Interviewer: The target is an H-type lectin domain-containing protein: MALVVLPHDLRVSGTLKAGNIASGLLRIVPTPNTPTSMAVTGLNLAGAGAVRAWATANTLVPGSTVVEVSVSDPTSTGFTVVVYRTNDTVTLVRWIAIRDRE

The starting antibody Fv, numbered sequentially along its heavy (H:) and light (L:) chains, is: VH: QVQLVQSGAEVKKPGSSVKVSCKASGGNFNIYIIIWVRQAPGQGLEWMGRILVISGRTNYAQKFQGRVTITADKSTTTAYMELSSLRSEDTAVYYCARWYSYSGKALKNDWGQGTLVTVSS VL: DIQMTQSPSTLSASVGDRVTITCRASQSISSYLAWYQQKPGKAPKLLIYKASNLASGVPSRFSGSGSGTEFTLTISSLQPDDFATYYCQQYRNEPLTFGQGTKLEIK

Designer: Every structure and binding outcome here is computed rather than measured.

Interviewer: Suppose someone swaps in H:L52R + H:Y102G. Is that an upgrade for binding?

Designer: No, a predicted downgrade, so the starting design remains the parent. H:Arg52 forms a salt bridge with target Glu68 but gives up leucine's contact with target Pro35, while H:Gly102 hardly reaches target Ser37, where tyrosine rests. Hydrogen bonds to target Val67 and Tyr84 also disappear. These losses may outweigh the charge pairing.

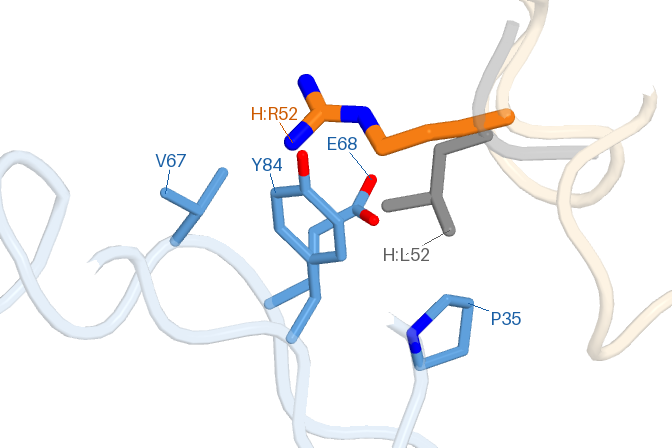
H:L52R is shown with the old side chain gray, the new one orange, and target Pro35, Val67, Glu68 and Tyr84 blue. Each close-up shows one of several predicted models, with close polar atoms joined by dashes; the text goes by what most predictions agree on, which may be fewer bonds.

Interviewer: Is the interaction likely to be reinforced by H:S101G + L:L96Q?

Designer: No, it is predicted to stay about as is. Glycine loses H:Ser101's hydrogen bonds to target Thr31 and Thr36 but keeps the backbone pairing with target Pro35 and Ser37, which may matter more. L:Gln96 loses only a faint contact with target Asn33, and H:Arg57 gains a salt bridge to target Glu68.

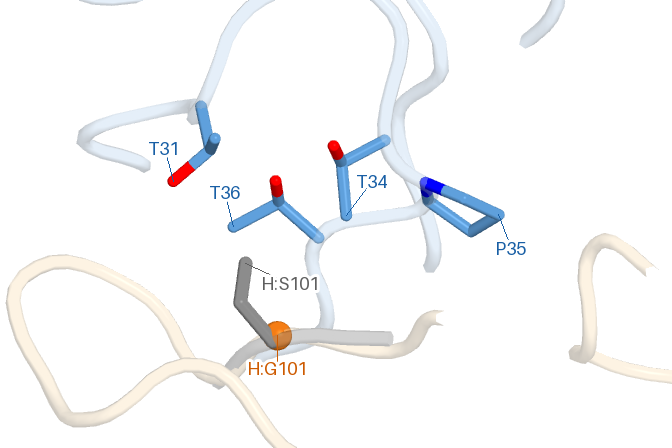
H:S101G is shown with target Thr31, Thr34, Pro35 and Thr36.

Interviewer: Is binding worse or better with H:S101A + H:Y102E?

Designer: Neither; modelled binding is essentially unchanged. H:Ala101 also keeps the backbone pairing without serine's hydroxyl, and H:Glu102 only grazes target Thr36 and Ser37. Neither the hydroxyl nor the tyrosine ring appears essential along this target strand.

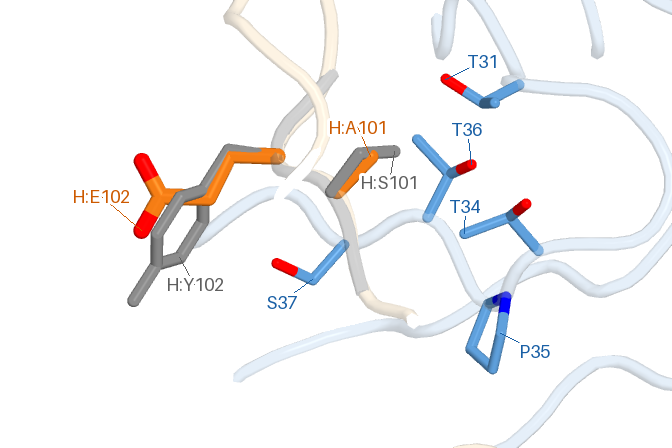
H:S101A + H:Y102E is shown with target Thr31, Pro35, Thr36 and Ser37.

Interviewer: Does H:R50K + H:Y102R make the binder less effective?

Designer: No, about equally effective in the predictions. In CDR-H2, H:Lys50 preserves arginine's hydrogen bond to target Tyr84, though not its packing, so another long donor seems adequate. H:Arg102 makes little contact with target Ser37.

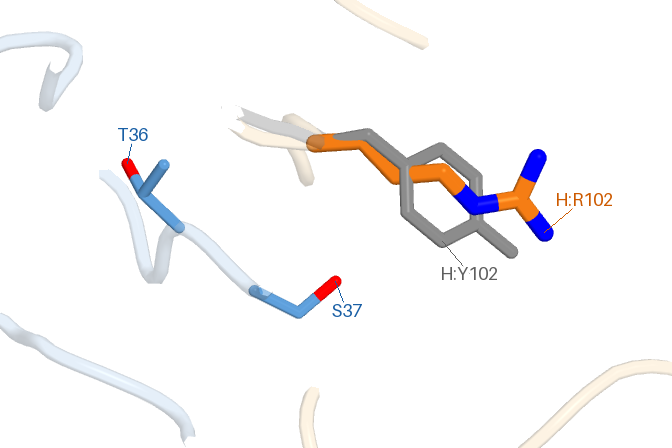
H:Y102R is shown with target Thr36 and Ser37.

Interviewer: I only have budget for variants that improve binding. Does H:Y102T + H:S103Q qualify?

Designer: It doesn't; predicted binding is flat. H:Thr102 hydrogen-bonds to target Ser37, and the longer H:Gln103 reaches the backbone of target Arg27 while leaving target Met38. However, H:Ser101 loses its bond to target Thr36, and H:Gly104 its bond to target Val29. The gains and losses plausibly cancel.

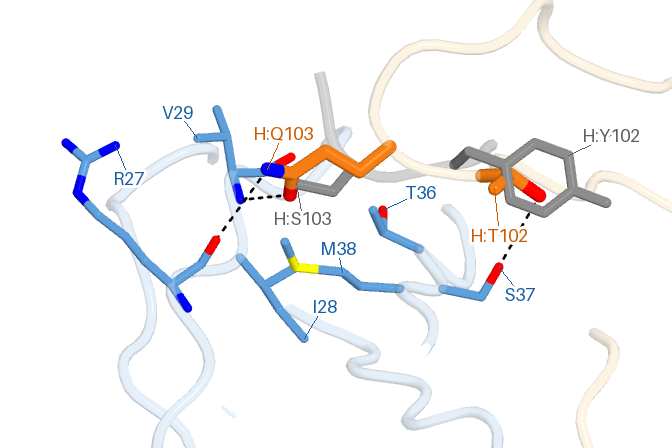
H:Y102T + H:S103Q is shown with target Arg27, Ile28, Val29, Ser37 and Met38.

Interviewer: Suppose the next step brings H:Y102F + H:G104N. Is that an upgrade?

Designer: No, more of a wash, as computed. H:Phe102 lies against target Ser37 as tyrosine does. H:Asn104 trades glycine's backbone hydrogen bond with target Val29 for packing against the same residue, apparently at little net cost.

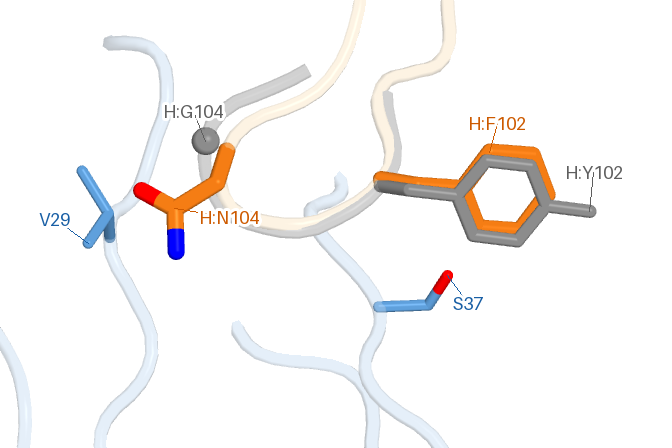
H:Y102F + H:G104N is shown with target Val29 and Ser37.

Interviewer: Is H:S101A + H:S103N likely to reinforce the interaction?

Designer: No, the prediction leaves it much the same. H:Ala101 lacks serine's bonds to target Thr31 and Thr36, and H:Asn103 loses contact with target Ile28 while still holding target Val29 and Met38. Both retain their backbone pairing, which may explain this CDR-H3 stretch's tolerance.

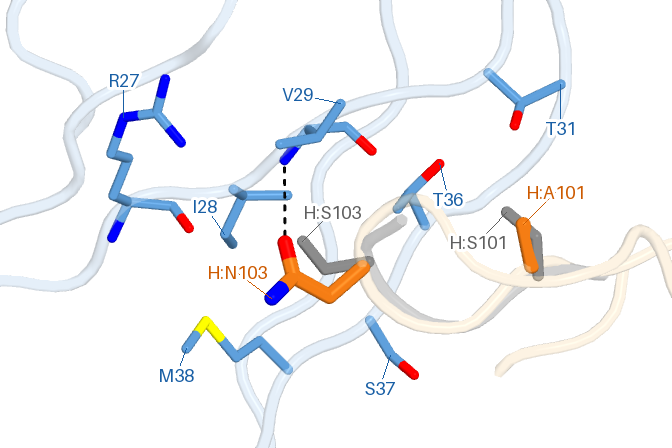
H:S101A + H:S103N is shown with target Ile28, Val29, Thr31, Thr36, Ser37 and Met38.

Interviewer: Does binding get worse or better with H:V53A + H:L107I?

Designer: Better, by prediction, and both changes enter the parent. Neither valine nor alanine at H:53 has a lasting target contact. H:Ile107 skims target Thr31 as well as Thr34, which leucine already brushes, and L:Leu96 settles against target Asn33. These small differences don't clearly explain the gain or show which change supplies it.

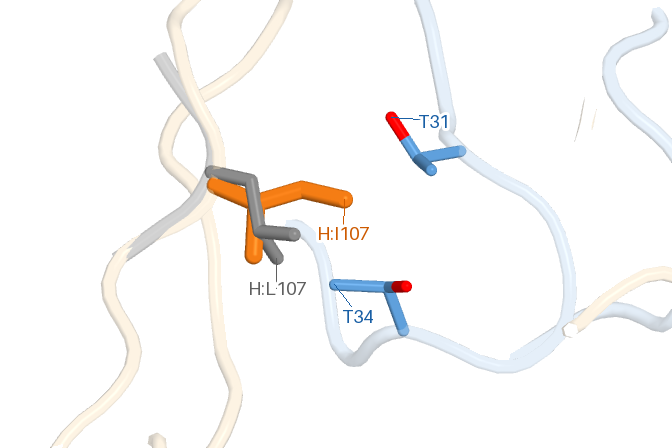
H:L107I is shown with target Thr31 and Thr34.

Interviewer: Does H:L52R + L:L96S render this parent less effective at binding?

Designer: No, it is expected to be about as effective. H:Arg52 again pairs with the negative charge of target Glu68, this time lying against both Pro35 and Tyr84 of the target. The shorter L:Ser96 loses target Asn33, and H:Ile54 leaves target Ser70. Again, the new salt bridge comes with losses nearby.

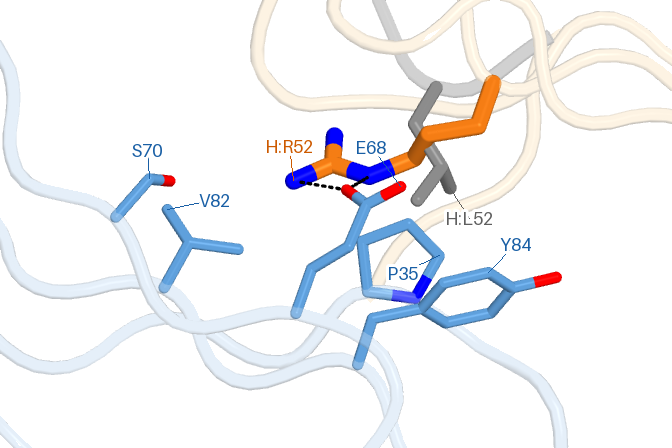
H:L52R is shown with target Pro35, Glu68, Ser70, Val82 and Tyr84.

Interviewer: If I can only pay for improved binding, does H:R50V + H:I54Y qualify?

Designer: It doesn't; predicted binding goes down. H:Val50 loses arginine's contact with target Tyr84, presumably because it is too short. The larger H:Tyr54 covers target Glu68 as well as Ser70, but H:Ser103 loses its hold on target Ile28 and Val29.

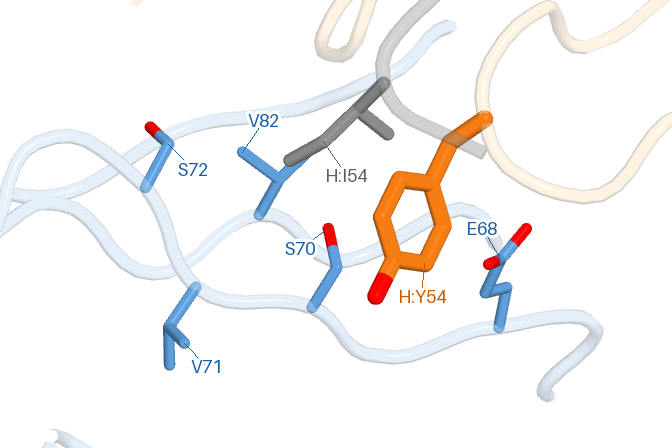
H:I54Y is shown with target Glu68, Ser70, Ser72 and Val82.

Interviewer: Suppose someone puts in H:I54Y + L:N93Y. Would that be an upgrade?

Designer: No, a predicted wash. H:Tyr54 again spans target Glu68 and Ser70, while L:Tyr93, like asparagine, only brushes target Asn33. Since H:Tyr54 is tolerated here, H:R50V looks the likelier cause of the previous step's decline.

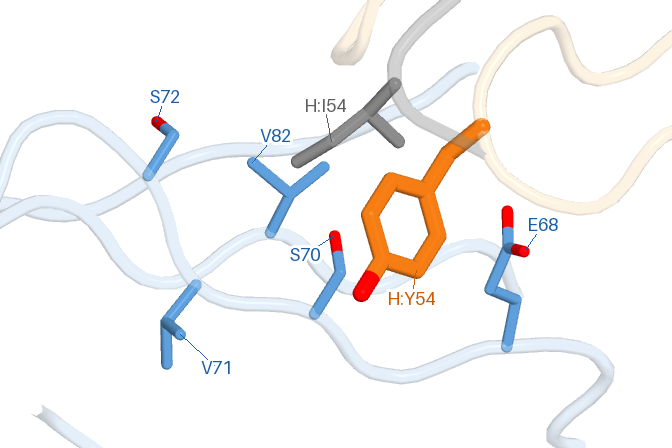
H:I54Y is shown beside target Glu68, Ser70, Val71 and Ser72.

Interviewer: Is the interaction likely to be strengthened by H:W99F + L:N93S?

Designer: Yes, strengthened in the predictions, and this becomes the parent. H:Trp99 rests against target Thr34 and hydrogen-bonds to it, whereas H:Phe99, smaller and lacking a side-chain donor, scarcely reaches it. L:Ser93 stays marginal to target Asn33. Elsewhere, some contacts go, but H:Ile107 closes against target Thr34 and H:Ile31 against target Ser37. The smaller ring may let neighbors seat better, though neither change is isolated.

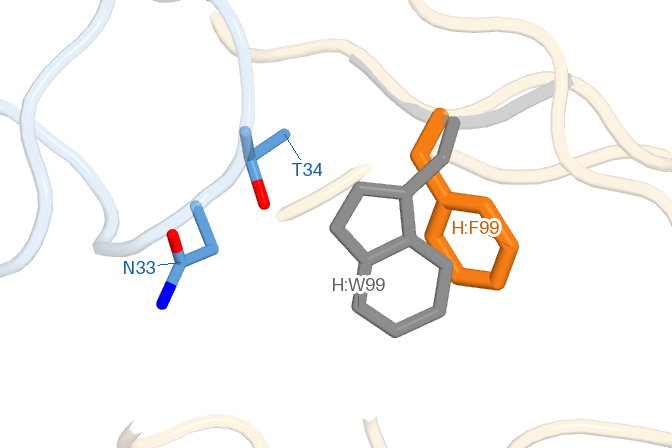
H:W99F is shown with target Asn33 and Thr34.

Interviewer: Is binding worse or better with H:I107F + L:L96M?

Designer: Worse, as modelled. H:Phe107 keeps target Thr34 but loses isoleucine's contact with target Thr31, while L:Met96 sits closer to target Asn33. Other contacts shift both ways, including a lost salt bridge between L:Lys50 and target Asp88. The bulky ring may fit poorly beside the threonines, but methionine could contribute too.

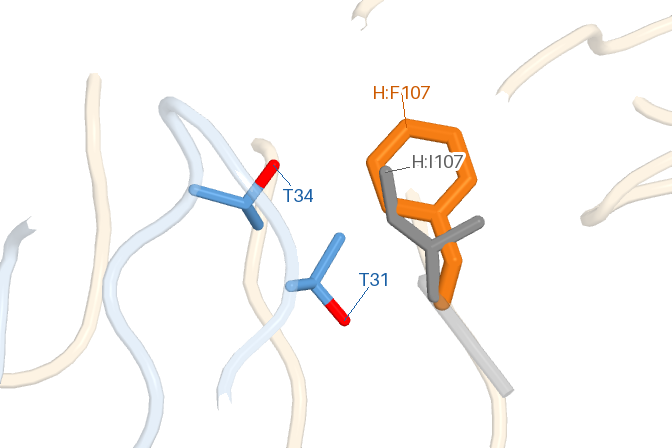
H:I107F is shown with target Thr31 and Thr34.

Interviewer: Does H:L52N + H:Y100L leave the binder less effective?

Designer: Yes, far less effective by prediction. H:Leu52 fits against target Glu68 and Tyr84, and the polar H:Asn52 hardly meets either. H:Leu100 makes firmer contact with target Pro35 than tyrosine does, yet neighbors lose contacts with target Ser37, Ser70 and Ser72. Removing nonpolar surface beside target Tyr84 is a plausible cause, although H:Tyr100 might also support its own loop.

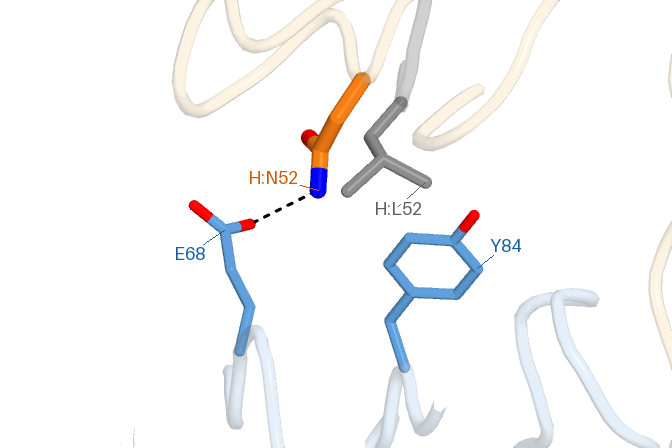
H:L52N is shown with target Glu68 and Tyr84.

Interviewer: My budget covers only better binders. Does H:G104L + L:L96Y make the cut?

Designer: It doesn't; computed binding drops. H:Leu104 replaces glycine's backbone bond to target Val29 with packing. L:Tyr96 reaches further than leucine and hydrogen-bonds to target Asn33 and Tyr84, but L:Glu94 loses its own bond to that tyrosine, and L:Tyr32 lets go of target Asp88. The added bulk may displace established partners.

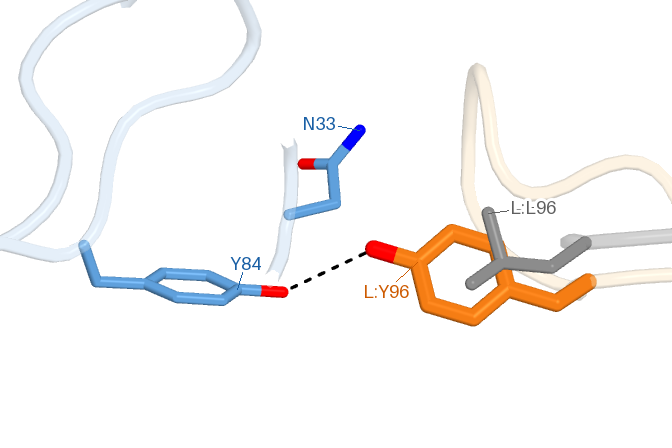
L:L96Y is shown with target Asn33 and Tyr84.

Interviewer: Suppose the changes are H:Y102V + H:I107L. Is that an upgrade?

Designer: No, a modelled downgrade. H:Val102, like tyrosine in this parent, only skims target Thr36 and Ser37. H:Leu107, branched differently from isoleucine, keeps target Thr34 but loses target Thr31. That is the only evident loss, but it doesn't establish which change is responsible.

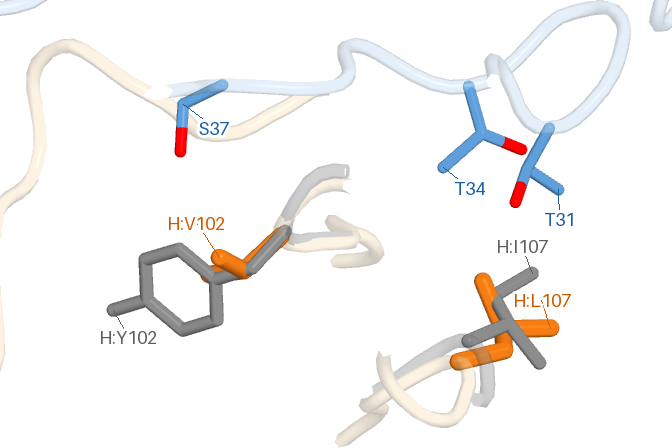
H:Y102V + H:I107L is shown with target Thr31, Thr34 and Ser37.

Interviewer: Is the interaction likely to be reinforced by H:I33A + H:I107L?

Designer: Yes, it is predicted to be reinforced, and both changes carry forward. In CDR-H1, H:Ala33 keeps isoleucine's contact with target Pro35 but withdraws from target Tyr84, which gains a hydrogen bond from H:Arg50. Perhaps the smaller residue makes room for that pairing. L:Leu96 also closes on target Asn33. H:Leu107 again loses target Thr31, so that loss alone seems insufficient to explain the previous step.

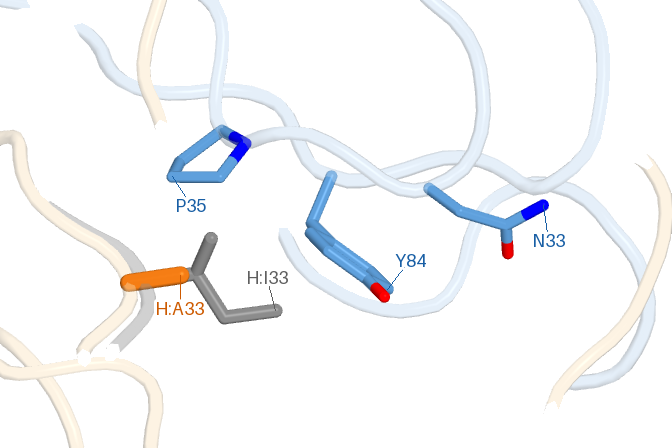
H:I33A is shown with target Asn33, Pro35 and Tyr84.

Interviewer: Which design is best overall?

Designer: This one, predicted to bind far better than the start. It carries H:I33A + H:V53A + H:W99F + L:N93S, with H:107 back at leucine: VH: QVQLVQSGAEVKKPGSSVKVSCKASGGNFNIYAIIWVRQAPGQGLEWMGRILAISGRTNYAQKFQGRVTITADKSTTTAYMELSSLRSEDTAVYYCARFYSYSGKALKNDWGQGTLVTVSS VL: DIQMTQSPSTLSASVGDRVTITCRASQSISSYLAWYQQKPGKAPKLLIYKASNLASGVPSRFSGSGSGTEFTLTISSLQPDDFATYYCQQYRSEPLTFGQGTKLEIK

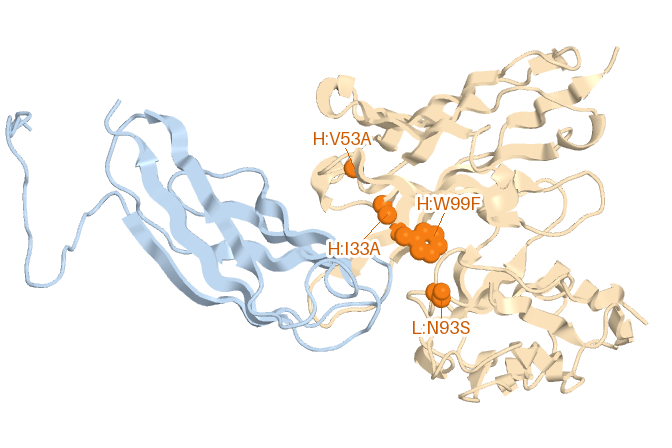
The final complex shows the target pale blue and the binder pale orange, with side chains that differ from the start as orange spheres.

Interviewer: What does this target want from a binder?

Designer: The predictions favor a CDR-H3 whose backbone, at H:Ser101, H:Ser103 and H:Gly104, pairs with target Pro35, Ser37 and Val29. Small residues suffice at H:101 and polar ones at H:103. H:102 accepts varied chemistry, although glycine and valine appear only in poorer designs.

Around target Tyr84 and Glu68, they favor a long hydrogen-bond donor at H:50, a side chain with substantial nonpolar surface at H:52, and polar partners such as H:Ser55, H:Arg57 and L:Glu94. H:Ile31 and H:Ile54 cover the neighboring strands, while L:Tyr32 offers a ring and hydroxyl to the patch at target Pro32 and Asp88.

They also favor modest size: alanine at H:33 and H:53, phenylalanine at H:99, serine at L:93, and leucine or isoleucine at H:107. Because the changes come in pairs, these preferences are inferences. On the same footing, the predictions discourage valine at H:50, H:L52N + H:Y100L, and aromatic bulk at H:107 or L:96, where new contacts come at the expense of existing ones.